# Fitting a minibinder to a spider TD and POZ domain-containing protein

An arginine, long and positively charged, stands beside a patch of hydrophobic side chains on the helical surface studied here. The target is TD and POZ domain-containing protein 1 from Araneoidea, possibly just one domain of it, and the binder is a 70-residue minibinder. All structures and binding effects below come from computation, and only experiments could confirm them.

Target sequence: MLQFMYTADHRDLRWNSACQLYEAADKYEILSLKKICSSFLVSDLSVTNACELLDLFDMHQDADEKQVVQNFILKRDAEVFNSEEWKRFIETNTKLAADTMVLKYKK

Starting binder: NKEEKEIEKKKKEFEKEVEKAEKEASKEEIEKYLKSIIIFLAKTKTKNIEAIGELLVLADKLVKLIEKSN

Co-folded model of the target and the binder:
């Protein structure tokens, strides 16, 4: 088996570990670790990972970081909405995708 | 540069602790190592995102060890 998963070019071991730690920190209520992890993930926010982060932050009820990701998506909407990641996101997280798109027209 | 040398020194210290934990550390030692990484990350003012990510990898390994032992 490959030691460095091919998908790691954009989502390297550090990214995957931060996601897993974020979930663990939320589960065990280690707020400082949760914030360290979310800040790290947001620092690398991009068109290709925005949907994943939006789902993660929504699932763990992190309203502040969720809003940061939604604002990024709306600012880069032409790129995000035409991406393969967004097309899959609509299929898997239909309500969250719709809620995000609606924000574009409420302002 | 001085800040980067300090971070590299701490990273190597944490790497040795994680390696020891993977082989033979007690749950209490693993928790101690994890706490020390978290404290360092909470106090550091570094903007070296790569270094922060490497430390998070080490912390993740320790969390997984704790979860395995229950």
């Amino acid at each position: 088996m490959l030691q460095f998963m091919y998908t790691a070019d954009h989502r390297d071991l550090r990214w995957n570990s931060a996601c897993q730690l974020y979930e663990a920190a939320d589960k065990y209520e280690i707020l400082s670790l949760k914030k360290i992890c979310s800040s790290f993930l947001v620092s690398d926010l991009s068109v290709t990972n925005a949907c994943e982060l939006l789902d993660l932050f929504d699932m763990h009820q992190d309203a502040d970081e969720k809003q940061v990701v939604q604002n990024f998506i709306l600012k880069r909407d032409a790129e995000v909405f035409n991406s393969e990641e967004w097309k899959r996101f609509i299929e898997t997280n239909t309500k969250l995708a719709a809620d995000t798109m609606v924000l574009k027209y409420k302002k | 540069n001085k800040e980067e040398k300090e971070i590299e020194k701490k990273k190597k210290e944490f790497e040795k602790e994680v390696e020891k934990a993977e082989k033979e550390a007690s749950k209490e030692e693993i928790e101690k190592y994890l706490k020390s990484i978290i404290i360092f990350l909470a106090k550091t003012k570094t903007k070296n995102i790569e270094a922060i990510g490497e430390l998070l990898v080490l912390a993740d390994k320790l969390v997984k060890l704790i979860e395995k032992s229950n």

In the starting model, binder helix 2 rests against target Leu33 and Ile36. Binder helix 3 covers target Leu21 and Phe40, forms hydrogen bonds with target Ser17 and Gln20, and makes salt bridges to that arginine, Arg14.

Every change is made in the binder. Each design is built on and compared with the reference, meaning the best design so far, which is initially the starting binder.

## The hydrophobic patch and its edge

Q: How does Leu41Val/Leu56Met compare with the starting binder?

A: It is far less likely to bind, by the model. In the reference, binder Leu41 lies against target Ile36, and binder Leu56 against target Leu21 and Phe40. The new design cannot be placed reliably. Valine has less reach than leucine and methionine is more flexible, so either could loosen the fit.

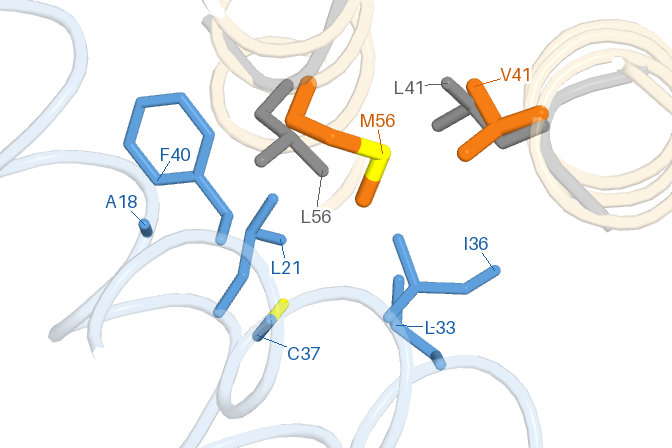
Leu41Val/Leu56Met is overlaid on the reference pose near target Leu21, Ile36 and Phe40, with old side chains gray, new ones orange and target residues blue. Throughout, dashed lines are the polar contacts of just the one model drawn; only those that persist from model to model count as bonds in the text.

Q: What does Leu56Ser do?

A: Predicted affinity is much lower, and no dependable pose emerges. This single change isolates binder position 56: a small, polar serine probably cannot fill the space that leucine occupies against target Leu21 and Phe40.

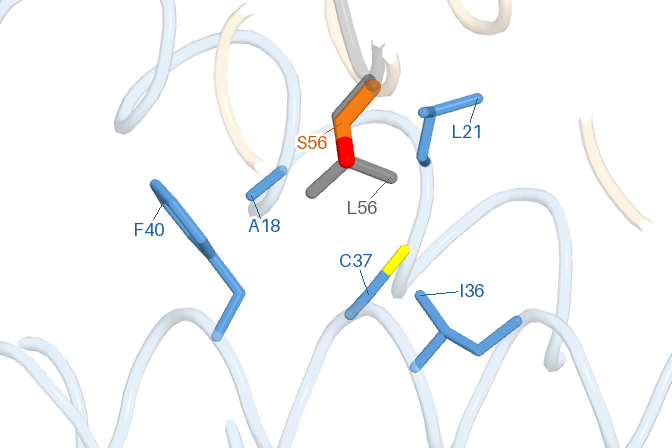
Leu56Ser is laid onto the reference pose beside target Ala18, Leu21 and Phe40.

Q: What follows from Ile49Ala/Glu50Asp, also on helix 3?

A: The pair is predicted to stabilize the complex, and this design becomes the reference. Binder Ala49 keeps little of isoleucine's contact with target Phe40. Binder Asp50 retains the packing and salt bridge with target Arg14 and adds a backbone hydrogen bond to it. Elsewhere, binder Glu54 loses its salt bridge to that arginine, and binder Val57 leaves target Leu13. The shorter acid may suit the arginine better, but neither change is tested alone.

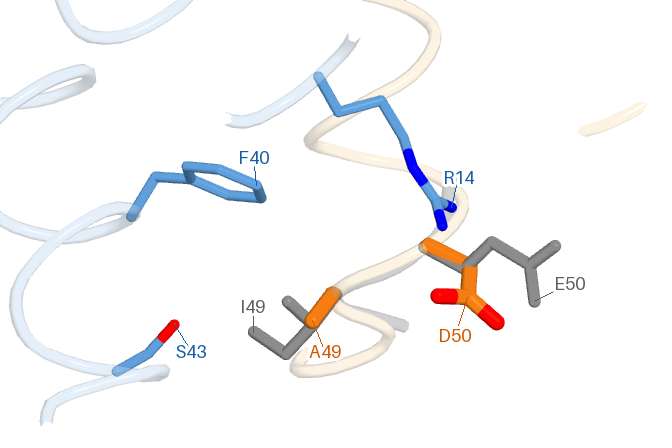
Ile49Ala/Glu50Asp appears with target Arg14, Phe40 and Ser43.

Q: With those changes carried forward, how does Leu56Gln fare?

A: It is predicted to diminish binding sharply. Leucine's fit against target Leu21 and Phe40 gives way to an uncertain placement. Glutamine is much nearer leucine's size than serine is, which suggests that this spot needs nonpolar character as well as bulk.

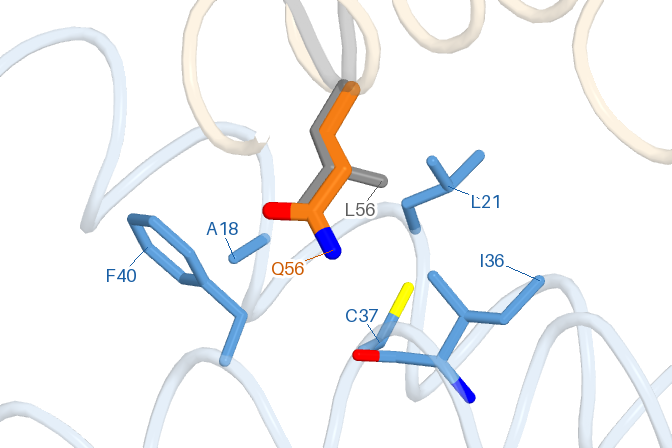
Leu56Gln is superimposed on the reference pose among target Leu21, Cys37 and Phe40.

Q: What is the effect of Leu56Ile/Glu67Ala?

A: The design is predicted to destabilize the complex greatly. Binder Ile56 still meets target Phe40, but trades target Leu21 for Ser17 and Ala18. Binder Ala67 only grazes target Tyr28, where glutamate offers packing and a hydrogen bond. The salt bridge from binder Glu54 to target Arg14 returns without making up the difference. Isoleucine's branching, the lost tyrosine contact or both could be responsible.

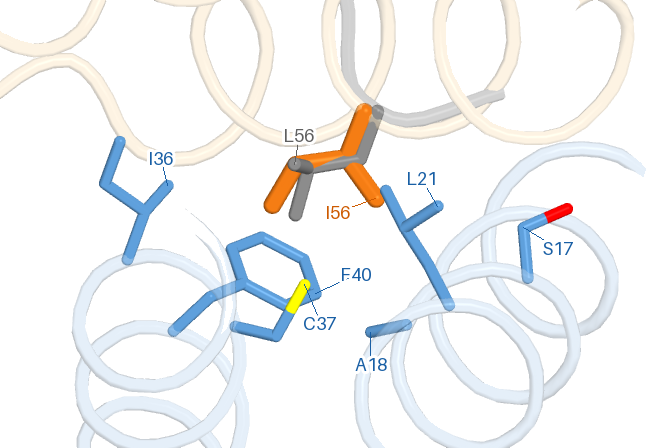
Leu56Ile is shown with target Ser17, Ala18, Leu21 and Phe40.

## Along the face of helix 3

Q: What happens with Gly53Leu/Lys64Gln?

A: Predicted affinity is far lower, and the binder has no reliable placement. In the reference, binder Gly53 brushes target Arg14 and Phe40, while binder Lys64 forms a hydrogen bond with target Gln20. Leucine may crowd a spot where glycine lets the helix approach closely, though replacing the lysine could also matter.

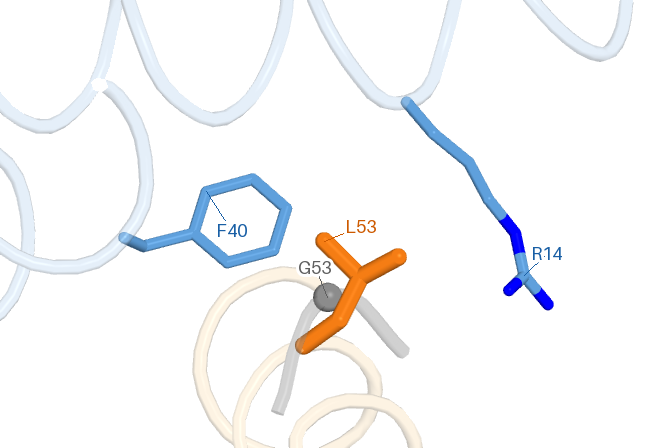
Gly53Leu is drawn with target Arg14 and Phe40.

Q: How does the complex respond to Val57Leu/Val63Ala?

A: By the model, binding becomes much less likely. Binder Val57 sits against target Arg14 and Ser17 in the reference, and binder Val63 against target Leu21. Extra bulk at the former or lost packing at the latter is plausible, but there is no trustworthy new pose to help decide.

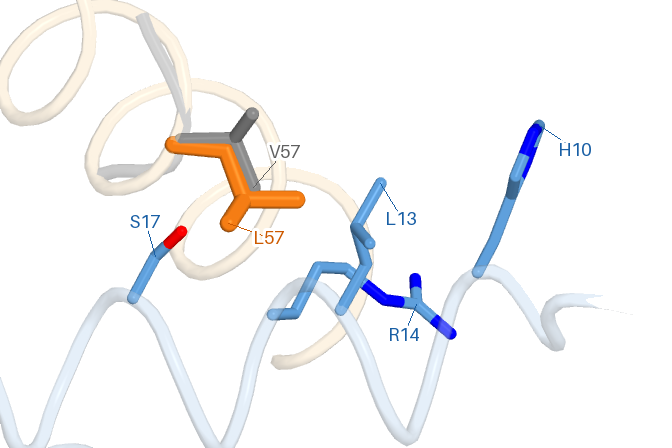
Val57Leu is overlaid on the reference pose near target Leu13, Arg14 and Ser17.

## Helix 2 and the target surface around Leu33

Q: What does Ala42Glu do?

A: It is predicted to boost binding, and the design becomes the reference. Alanine makes only glancing contact with target Ile36, whereas glutamate lies against target Ser32 and forms a hydrogen bond with it. Binder Val57 also regains target Leu13. The likely benefit is a longer, polar side chain that reaches a partner at the border of the hydrophobic patch.

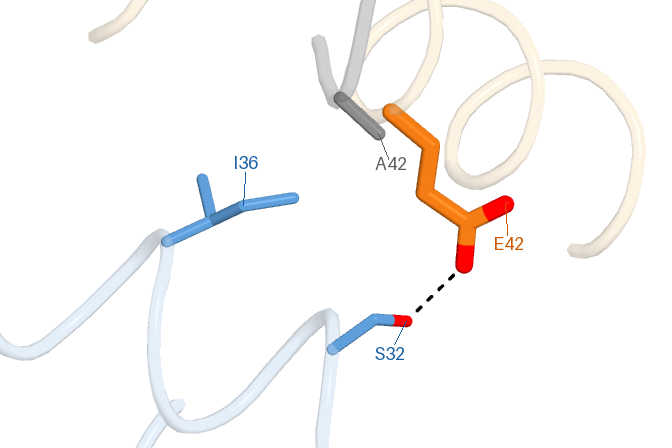
Ala42Glu appears beside target Ser32 and Ile36.

Q: Starting from that reference, what comes of Glu42Phe/Glu67Lys?

A: The pair is predicted to destabilize the complex severely, leaving its geometry uncertain. Binder Glu42 and Glu67 form hydrogen bonds with target Ser32 and Tyr28, respectively. Neither replacement side chain can accept a hydrogen bond from a hydroxyl as glutamate does, so either may contribute.

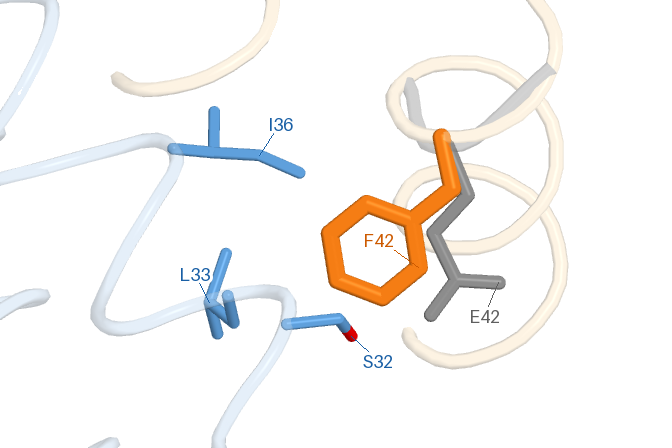
Glu42Phe is laid onto the reference pose with target Ser32, Leu33 and Ile36.

Q: How does Ile38Ala fare?

A: Its predicted affinity is much lower. Binder Ile38 nestles against target Leu33, while alanine loses that contact and merely skims target Ile36. Since this is the only change, the isoleucine's hydrophobic bulk appears to be an important anchor for helix 2.

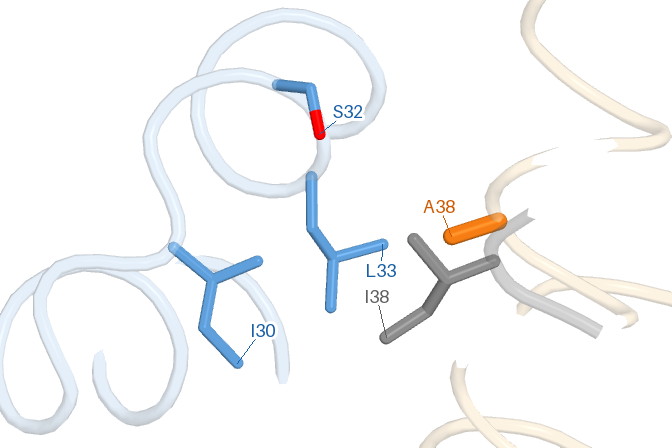
Ile38Ala is shown near target Ile30, Ser32 and Leu33.

Q: What is predicted for Leu41Trp/Ala49Asp?

A: The model finds it far less likely to bind and settles on no clear pose. Binder Leu41 contacts target Ile36 in the reference, and binder Ala49 lightly touches target Arg14 and Phe40. Tryptophan may be too large, or aspartate may be costly to shield from water beside the aromatic ring.

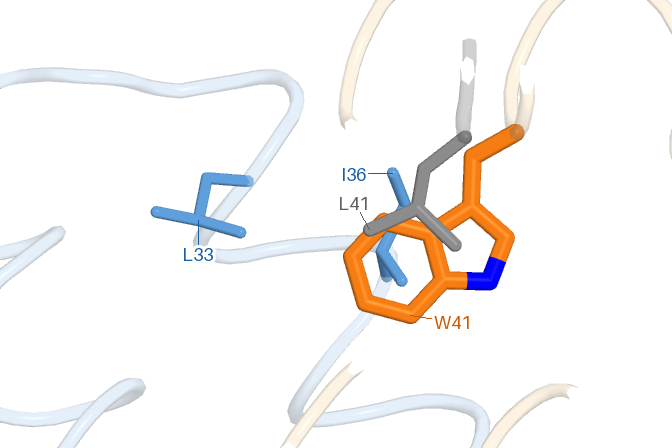
Leu41Trp is drawn with target Leu33 and Ile36.

## Around target Leu21 and Phe40

Q: What results from Leu56Ile/Glu67Leu?

A: It is predicted to diminish binding greatly, with no dependable placement. The changes alter the side chain facing target Leu21 and Phe40 and remove the hydrogen-bond partner of target Tyr28. Both designs containing binder Ile56 also replace binder Glu67, so isoleucine's own effect remains unknown.

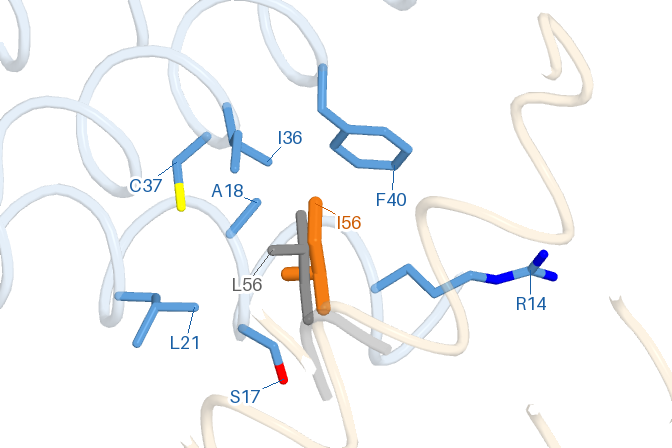
Leu56Ile appears among target Ser17, Ala18, Leu21 and Phe40.

Q: What about Leu56Trp?

A: Predicted affinity falls steeply, and the pose is unresolved. Tryptophan is hydrophobic, but its broad, rigid rings probably do not fit where leucine meets target Leu21 and Phe40. Together with serine and glutamine, it suggests that both size and polarity are constrained here.

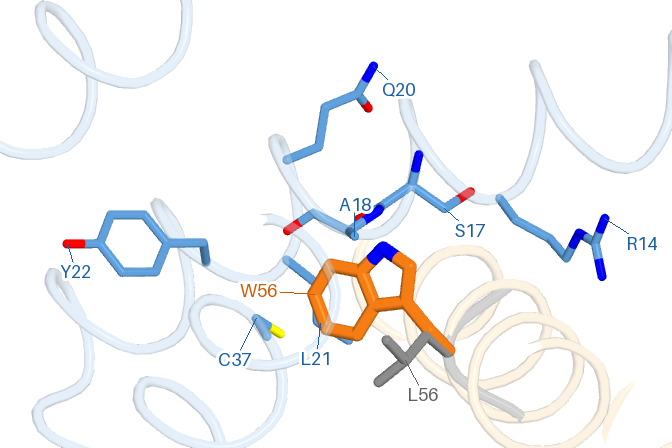
Leu56Trp is superimposed on the reference pose near target Ser17, Ala18, Leu21 and Tyr22.

Q: How does Gly53Met/Val63Leu compare with the reference?

A: It is much less likely to bind, by the model, and yields no reliable contacts. Both changes add bulk, at binder position 53 near target Arg14 and Phe40, and at binder position 63 against target Leu21. Crowding at either could hold helix 3 off the surface.

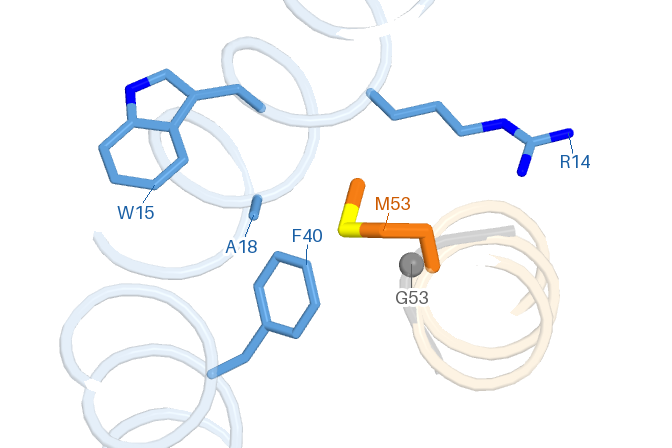
Gly53Met is shown with target Arg14, Trp15, Ala18 and Phe40.

Q: What do Ile38Ala/Ala49Glu do together?

A: They are predicted to destabilize the complex strongly. Binder Glu49 finds a hydrogen bond to target Ser43 in place of alanine's faint contacts, but binder Ala38 again loses target Leu33. Binder Glu42 also leaves target Ser32, and binder Val63 shifts from target Leu21 to Ala24. Ile38Ala is costly alone and could explain the result, which the new hydrogen bond does not rescue.

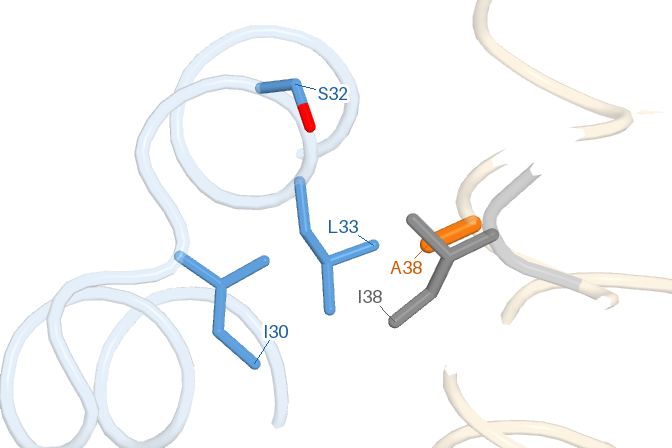
Ile38Ala is drawn beside target Ile30, Ser32 and Leu33.

## Around target Ser17 and Arg14

Q: What is the effect of the charge reversal Asp60Lys?

A: Predicted affinity is lower. Lysine stays against target Ser17 but exchanges aspartate's hydrogen bond there for one to target Gln20. Meanwhile, binder Lys64 loses its own bond to that glutamine, and binder Ala59 loses target Leu21. The lysines, about a helical turn apart, may repel each other and compete for the same partner.

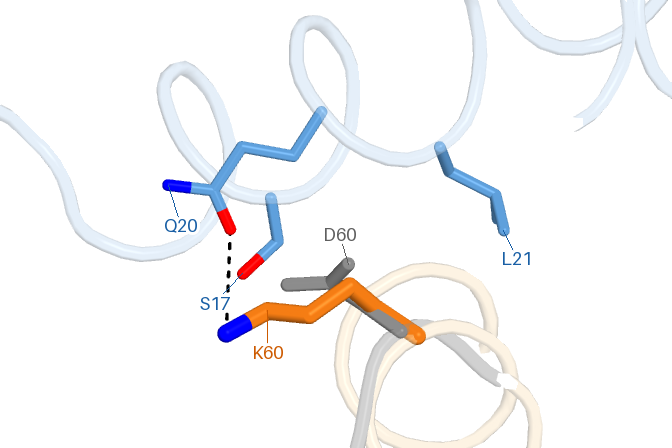
Asp60Lys appears with target Ser17, Gln20 and Leu21.

Q: How does Gly53Thr fare?

A: It is predicted to diminish binding drastically, and no convincing pose remains. With no other change present, binder position 53 is implicated directly. Glycine's light contact with target Arg14 and Phe40 probably marks a tight space, too narrow for even a modest branched side chain.

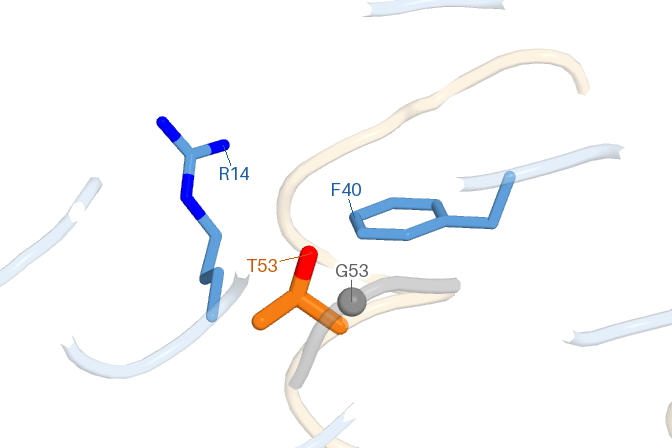
Gly53Thr is shown beside target Arg14 and Phe40.

Q: What happens with Gly53Glu?

A: The model again makes binding far less likely and cannot place the binder with any certainty. An acid might seem a natural partner for nearby target Arg14, but charge attraction presumably cannot help where a side chain has no room.

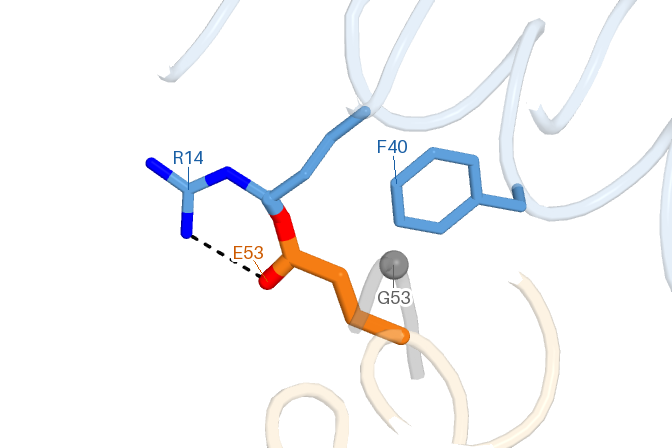
Gly53Glu is drawn near target Arg14 and Phe40.

Q: What does Glu54Asp do?

A: It is predicted to boost binding greatly, and the design becomes the reference. Binder Glu54 has only marginal contact with target Arg14, whereas Asp54 forms a salt bridge to it alongside binder Asp50. The charge is unchanged, so geometry is the likely cause: aspartate is one methylene shorter and may present its carboxylate more suitably, with less flexibility to lose on binding.

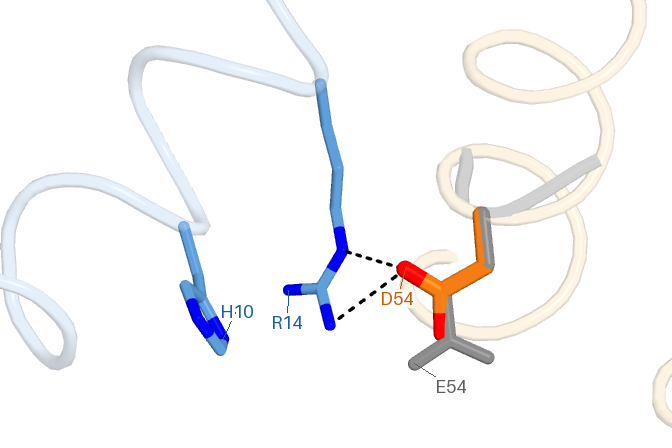
Glu54Asp appears with target His10 and Arg14.

## The whole interface

The best design overall carries Ala42Glu/Ile49Ala/Glu50Asp/Glu54Asp. Its predicted affinity is far higher than that of the starting binder, and its interface is modelled with confidence.

Final binder: NKEEKEIEKKKKEFEKEVEKAEKEASKEEIEKYLKSIIIFLEKTKTKNADAIGDLLVLADKLVKLIEKSN

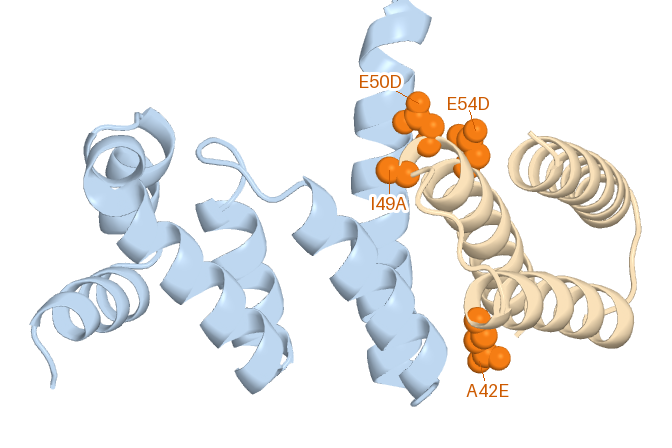
The final complex is shown with the target pale blue, the binder pale orange and the side chains of Ala42Glu/Ile49Ala/Glu50Asp/Glu54Asp as orange spheres.

The predictions favor a closely fitted aliphatic center. Binder Leu56 covers target Leu21 and Phe40, and binder Ile38 meets target Leu33, with single changes supporting the importance of each. Binder Leu41, Val57 and Val63 extend this surface, though they are changed only in pairs, and binder Ile52 contacts target Phe40 but is untested. Glycine is preferred at binder position 53, apparently because it leaves room.

Around that center, the predictions favor polar side chains of suitable reach. Aspartates at binder positions 50 and 54 pair with target Arg14. The evidence is clearest for Asp54, since Asp50 arrives together with Ala49. Hydrogen bonds link binder Glu42 to target Ser32 and binder Asp60 to target Ser17. Those from binder Lys64 to target Gln20 and binder Glu67 to target Tyr28 are also present, though their value is not isolated.

The changes to avoid, by the model, are polar or oversized residues at binder position 56, added bulk at 53, trimming 38 to alanine and reversing the charge at 60. A new hydrogen bond is no guarantee of higher predicted affinity when existing contacts are lost along the way.